# Fitting a minibinder to a C-glycoside deglycosidase beta subunit domain

A tyrosine on a strand stands out in a site otherwise built from loops and helical turns. It belongs to the target, a C-glycoside deglycosidase beta subunit domain-containing protein from Thermofilaceae.

Target sequence: MAFLPRALLKRLYVKGSMKLEHGYLSFKLKNSLATASLNAPVKVKVDDAEVKPEEVVIVVSGRTLKSSEISEANPVEVPVGTEVEVRIPGSYAPGKHKVALEISVKGYGRGSFEVEDEAK

Starting 71-residue minibinder: DRELLERFRPLFRREMVELARRSRSAEEFRARFIRLLSRYVHVLEERDPEDIDDFIERAKRFFRRLARRFQ

Here is the predicted structure of the unmutated complex.
Amino acid sequence: MAFLPRALLKRLYVKGSMKLEHGYLSFKLKNSLATASLNAPVKVKVDDAEVKPEEVVIVVSGRTLKSSEISEANPVEVPVGTEVEVRIPGSYAPGKHKVALEISVKGYGRGSFEVEDEAK
Amino acid sequence: DRELLERFRPLFRREMVELARRSRSAEEFRARFIRLLSRYVHVLEERDPEDIDDFIERAKRFFRRLARRFQ
């Protein structure tokens, strides 16, 4: 079983997608790899601060759910070409922010990566 | 560093041709491509990641060329 390297995962991030919205920070990933089944909560840090999974919102294929809802019993399918929006509640300043993600994908295992983007 | 990349490129390309021949569909070929690419990139990350992006971009172009057989 192959595990997902950081250099490959970083390429999922949609450069320039980080935005300040009313009440949250958001950014987008695009699945340019292979159809994936997320089988555990997506762990998120913003500027090295961990965000509780129940506060992380995932928007994919018309569904909106909290990261804490993702499990082996309640997986999230992400077809190739699908965008995934991640929303983090809170008041964030404009400018650069670092986000770190850890994902778990059925058949591929866990992987993590870190990116920096300009929040506008 | 660069020496490893140059040794890996022809090996990777040969494995990709075999995967394309064995795969029954574009979806199956893509899944196998990602698994194979992950193994090579993982090794490159352990040693020196200087030109990993170039390796990945070339791999993606080669994948797209081979994948045309499923169109």
């Amino acid at each position: 079983m192959a595990f997902l390297p950081r250099a490959l995962l970083k390429r999922l991030y949609v450069k320039g997608s980080m935005k300040l919205e009313h009440g949250y920070l958001s950014f987008k990933l695009k699945n340019s790899l292979a159809t994936a089944s997320l089988n555990a909560p997506v762990k998120v840090k913003v500027d090295d601060a961990e965000v509780k999974p129940e506060e992380v919102v995932i928007v994919v294929s018309g569904r909106t759910l909290k990261s804490s809802e993702i499990s082996e019993a309640n997986p999230v399918e992400v077809p190739v070409g699908t965008e995934v929006e991640v929303r983090i509640p809170g008041s964030y300043a404009p400018g650069k922010h670092k986000v770190a993600l850890e994902i778990s994908v059925k058949g591929y295992g866990r992987g993590s990566f870190e990116v920096e983007d300009e929040a506008k | 560093d660069r020496e490893l990349l140059e040794r890996f490129r022809p090996l990777f390309r040969r494995e990709m041709v075999e995967l394309a021949r064995r795969s029954r569909s574009a979806e199956e070929f893509r899944a196998r491509f990602i698994r194979l690419l992950s193994r090579y990139v993982h090794v490159l990350e352990e040693r020196d990641p200087e030109d990993i992006d170039d390796f990945i971009e070339r791999a993606k172009r080669f994948f797209r060329r081979l994948a045309r057989r499923f169109q």

All structures, and all judgments of whether binding rises, falls or holds, are computed rather than measured.

The binder's second helix lies against target P5, L8, L33 and the tyrosine, Y108, while its third helix meets target A7, L8 and R11. Each step edits the best design so far, called the reference. Residues belong to the binder unless marked as the target's.

## Step 1: S38I

S38, on helix 2, rests against target P5. When S38I is applied, contact with the target should strengthen. Isoleucine also reaches target Y108, and I34 gains contact with target A34. The branched hydrocarbon probably fills nonpolar space that serine leaves open. This design becomes the reference.

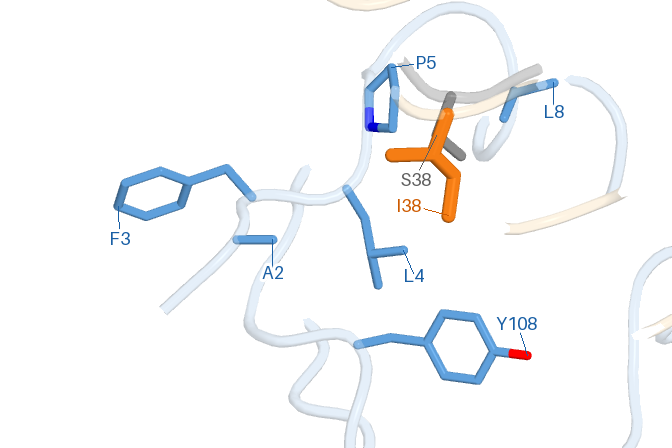
S38I near target F3, L4, P5, L8 and Y108, with the old side chain gray, the new one orange and target residues blue. Dashes in these pictures mark polar contacts in a single prediction; some don't hold up in repeat predictions, and the text doesn't count them.

## Step 2: R30I and L37F

On helix 2, R30 hydrogen-bonds to the backbone of target L33 and touches target V80, while L37 meets target L8. For predicted binding, R30I with L37F is highly detrimental. I30 only grazes target A34. F37 adds target L33 and I34 reaches target Y108, but V41 and I56 lose target L8, and E57 loses its packing against target R11. The missing hydrogen bond, the bulky ring or both may be responsible.

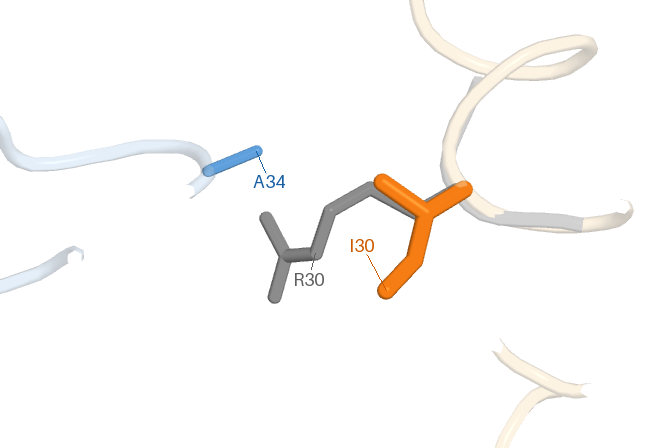
R30I beside target A34, with the old binder laid onto the new pose.

## Step 3: I34T

I34, on helix 2, lies against target L33 and A34. With I34T in place, the modelled binder appears to match the reference, which is retained. Threonine touches target A34 and Y108, while R30 now packs against target L33, perhaps compensating for the smaller side chain.

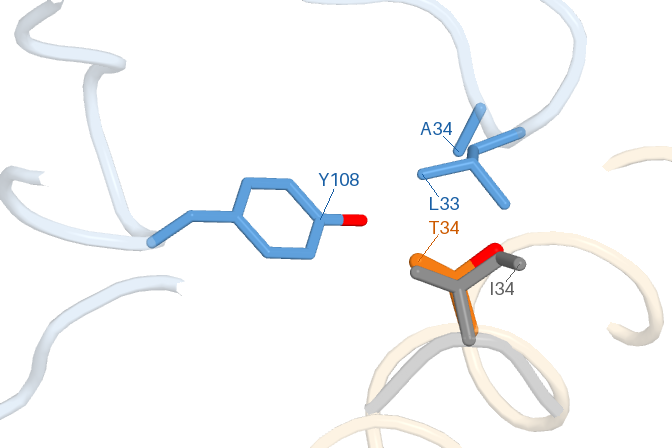
I34T among target L33, A34 and Y108.

## Step 4: I34K

Lysine now replaces the isoleucine facing target L33 and A34. When I34K is applied, contact with the target should weaken sharply. K34 touches target L33 and hydrogen-bonds to its backbone, but R30 loses its own bond there, and R35 loses target G107 and Y108. A long cation between these arginines plausibly displaces both.

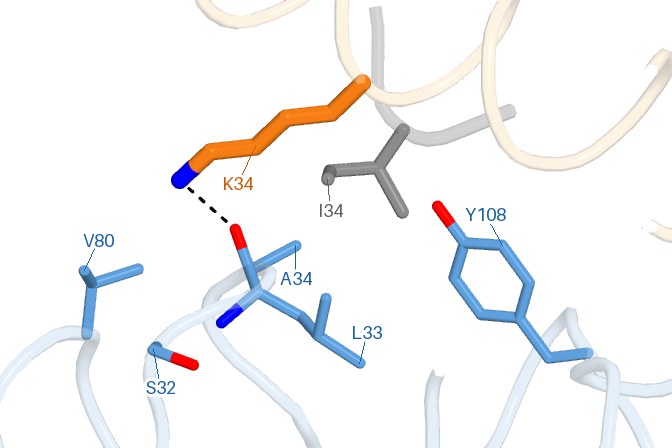
I34K with target S32, L33, A34, V80 and Y108.

## Step 5: I38L

I38, which touches target P5 and Y108, becomes its isomer leucine. For binding to the target, I38L is predicted to be strongly detrimental. Leucine keeps both partners and adds target L4 and L8, so the contacts do not explain the result. Its different branching may fit less comfortably.

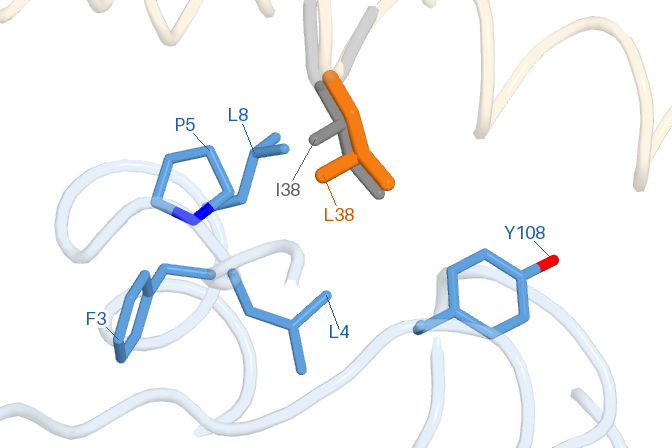
I38L against target F3, L4, P5, L8 and Y108.

## Step 6: A26R and I38S

A26, on helix 2, has no lasting target contact, whereas I38 spans target P5 and Y108. With A26R and I38S in place, the binder is predicted to underperform the reference. R26 finds no steady partner, S38 keeps only target P5, and I52 loses target A7. Step 1 suggests that the return to serine is the cost, although A26R is not tested alone.

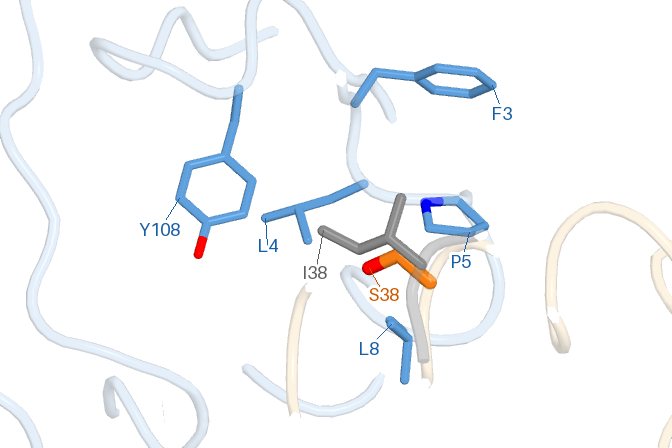
I38S near target F3, L4, P5, L8 and Y108.

## Step 7: L11E

L11 sits on helix 1 without a steady target partner. When L11E is applied, contact with the target should persist essentially unchanged. Glutamate also stays out of the interface, which likely explains the tolerance, though E45 stops packing against target R6. The edit is not kept.

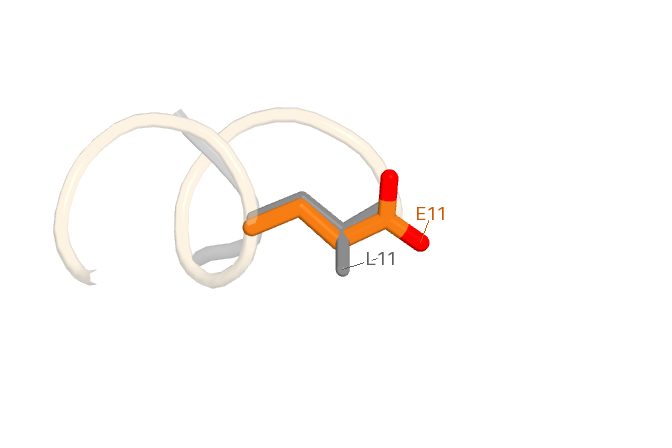
L11E, with no target residue close enough to draw.

## Step 8: I38Y and D53Q

I38 contacts target P5 and Y108, and D53, on helix 3, forms a salt bridge with target R11. For computed binding, I38Y with D53Q is severely detrimental. The binder cannot be placed reliably, so its new contacts are unknown. An oversized ring, the lost charge or both could be the cause.

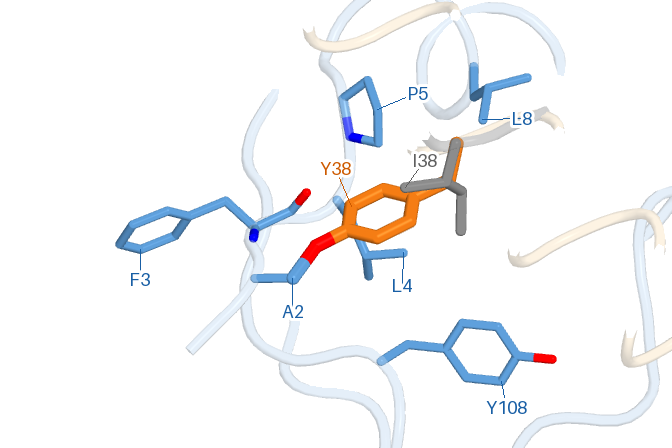
I38Y with target F3, L4, P5, L8 and Y108.

## Step 9: H42N and E57D

H42, on helix 2, only brushes target F3 and P5. E57, on helix 3, lies along target R11 and forms a salt bridge with it. With H42N and E57D in place, the binder is expected to outbind the reference.

N42 hydrogen-bonds to the backbone of target F3 and rests on target P5, while the shorter D57 keeps the salt bridge without the packing. The compact amide may suit the target loop's backbone, but neither edit is isolated. Both enter the new reference.

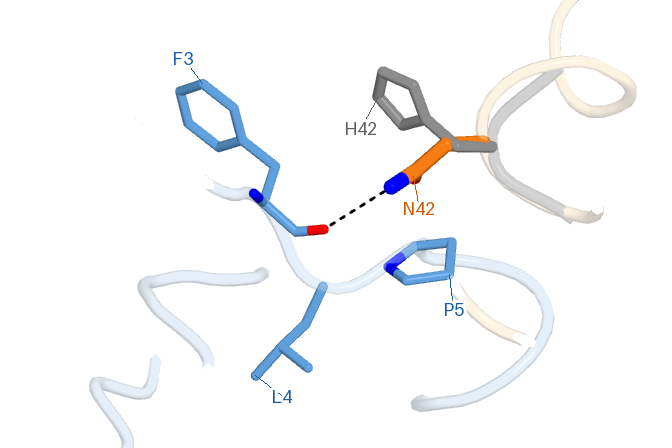
H42N beside target F3, L4 and P5.

## Step 10: A31S

A31, on helix 2, skims target Y108. When A31S is applied, contact with the target should stay about the same. Serine makes equally marginal contact, so its hydroxyl seems to add little here. The reference keeps alanine.

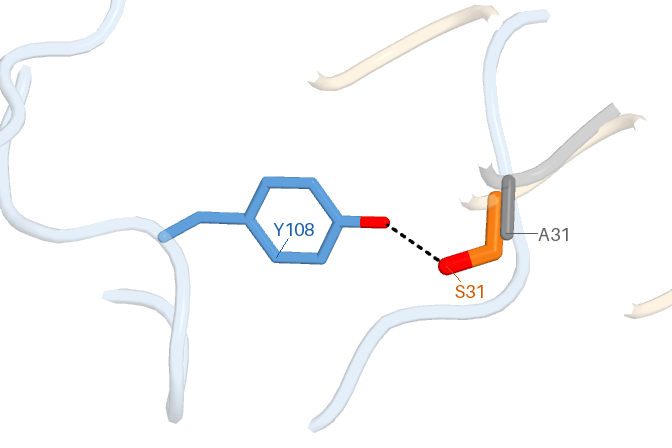
A31S beside target Y108.

## Step 11: R47Q

R47, on helix 2, makes no persistent target contact. For predicted binding, R47Q is neutral. Glutamine likewise lacks a partner, suggesting that this charge matters little to the interface. The reference stands.

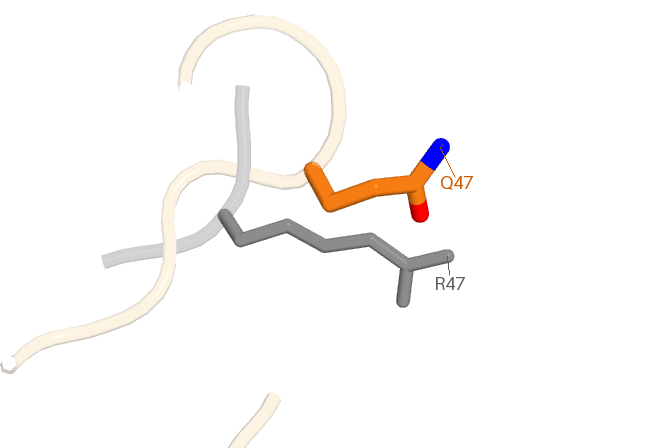
R47Q, with no target residue near enough to show.

## Step 12: R35K and D53N

R35, on helix 2, hydrogen-bonds to the backbone of target G107 and leans on target Y108. D53 holds target R11 by a salt bridge and a backbone hydrogen bond. With R35K and D53N in place, the modelled binder appears to match the reference.

K35 retains only target Y108, N53 hydrogen-bonds to target R11, and E45 loses its bond to the backbone of target A7. The remaining contacts apparently suffice, but neither edit is carried forward.

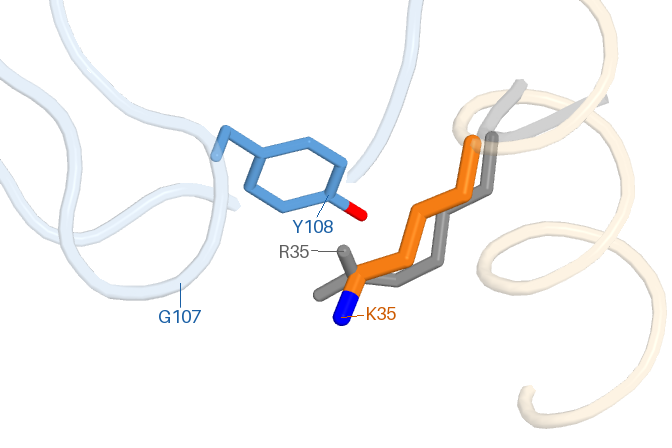
R35K near target G107 and Y108.

## Step 13: R30W and I38E

R30 engages target V80 and the backbone of target L33, while I38 now nestles against target L4, P5 and Y108. When R30W and I38E are applied, contact with the target should weaken greatly. No dependable pose emerges. Tryptophan may fail to replace arginine's hydrogen bond, and burying a carboxylate among nonpolar groups is generally costly.

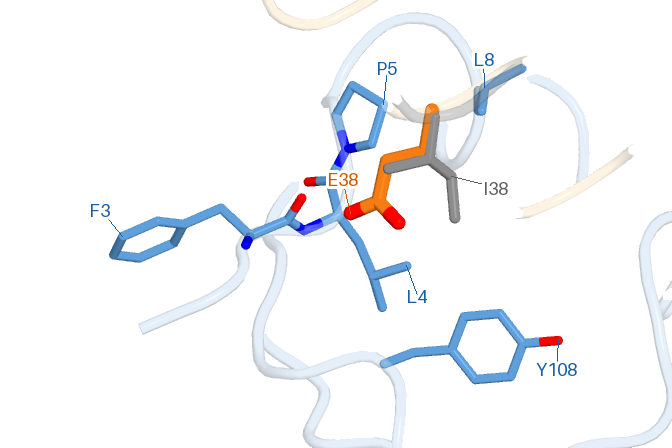
I38E near target F3, L4, P5, L8 and Y108, with the variant laid onto the earlier design's pose.

## Step 14: R35D and D57E

R35 contacts target G107 and Y108, and D57 pairs with target R11. For binding to the target, R35D with D57E is predicted to be detrimental. D35 hydrogen-bonds to target Y108 but gives up arginine's packing and backbone bond. E57 keeps the salt bridge and regains packing. Aspartate may be too short at position 35, but D57E also undoes part of step 9, so either could contribute.

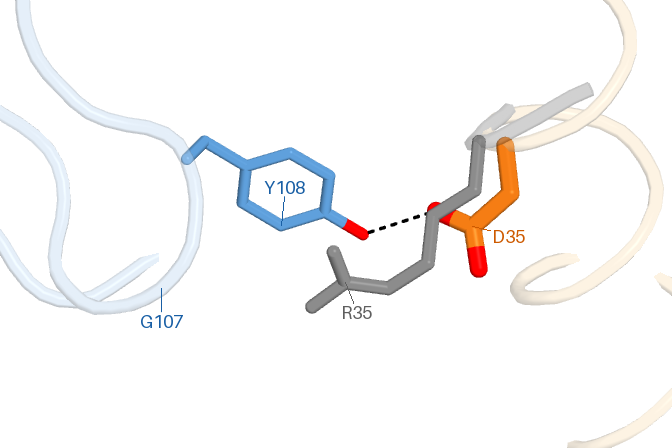
R35D beside target G107 and Y108.

## Step 15: A31S and I38S

A31 scarcely reaches target Y108, while I38 covers target L4, P5 and Y108. With A31S and I38S in place, the binder is expected to match the reference. S38 touches only target P5, but S31 now hydrogen-bonds to target Y108, and I34 trades target A34 for that tyrosine. These contacts may offset the loss of isoleucine, although the reference has also changed since step 6. Neither edit is kept.

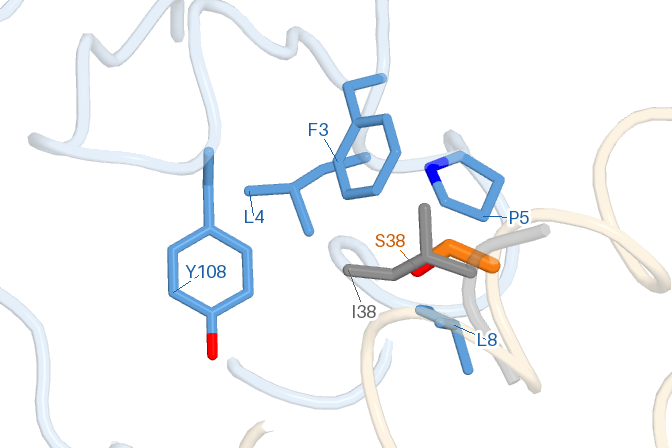
I38S among target F3, L4, P5, L8 and Y108.

## Step 16: L37F

L37 sits against target L8. When L37F is applied alone, contact with the target should weaken. Phenylalanine touches the same residue, so the contacts offer no explanation, though the rigid ring may fit less well. This edit could account for part of the loss in step 2.

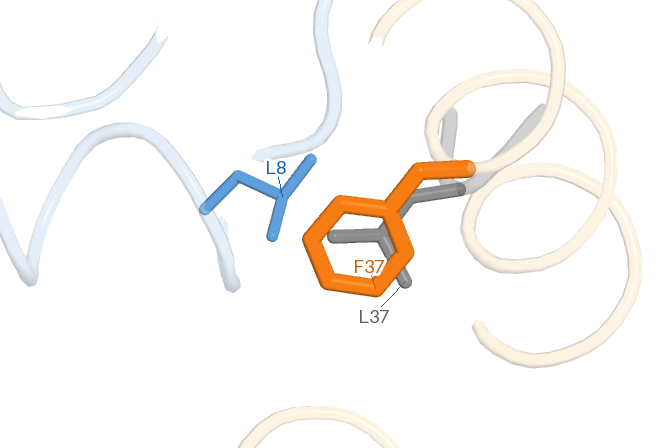
L37F against target L8.

## The resulting design

The best design comes from step 9. It carries S38I, H42N and E57D and is predicted to bind better than the starting minibinder.

Final sequence: DRELLERFRPLFRREMVELARRSRSAEEFRARFIRLLIRYVNVLEERDPEDIDDFIDRAKRFFRRLARRFQ

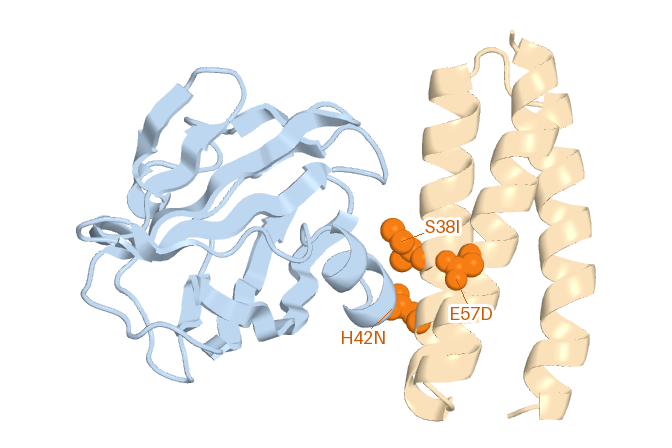
The final complex, with the target pale blue, the binder pale orange and side chains that differ from the start as orange spheres.

## What this target wants from a binder

The predictions favor an aliphatic core on helix 2: I34 against target L33 and A34, L37 against target L8, and I38 among target L4, P5 and Y108. Threonine is tolerated at 34, as is serine at 38 alongside S31 in the final background.

Around that core, they favor polar side chains that reach the target's backbone: R30 to target L33, R35 to target G107, N42 to target F3, and E45 to target R6 and A7. On helix 3, I56 supplies nonpolar packing while D53 and D57 pair with target R11. N42 and D57 are supported only as a pair, and K35 with N53 is an acceptable alternative.

The predictions disfavor lysine at 34, phenylalanine at 37 and even leucine at 38. Hydrophobic replacements at 30, aspartate at 35, and tyrosine or glutamate at 38 also warrant caution, though that evidence comes from paired edits. At this site, side-chain shape appears to matter more than simply touching additional residues.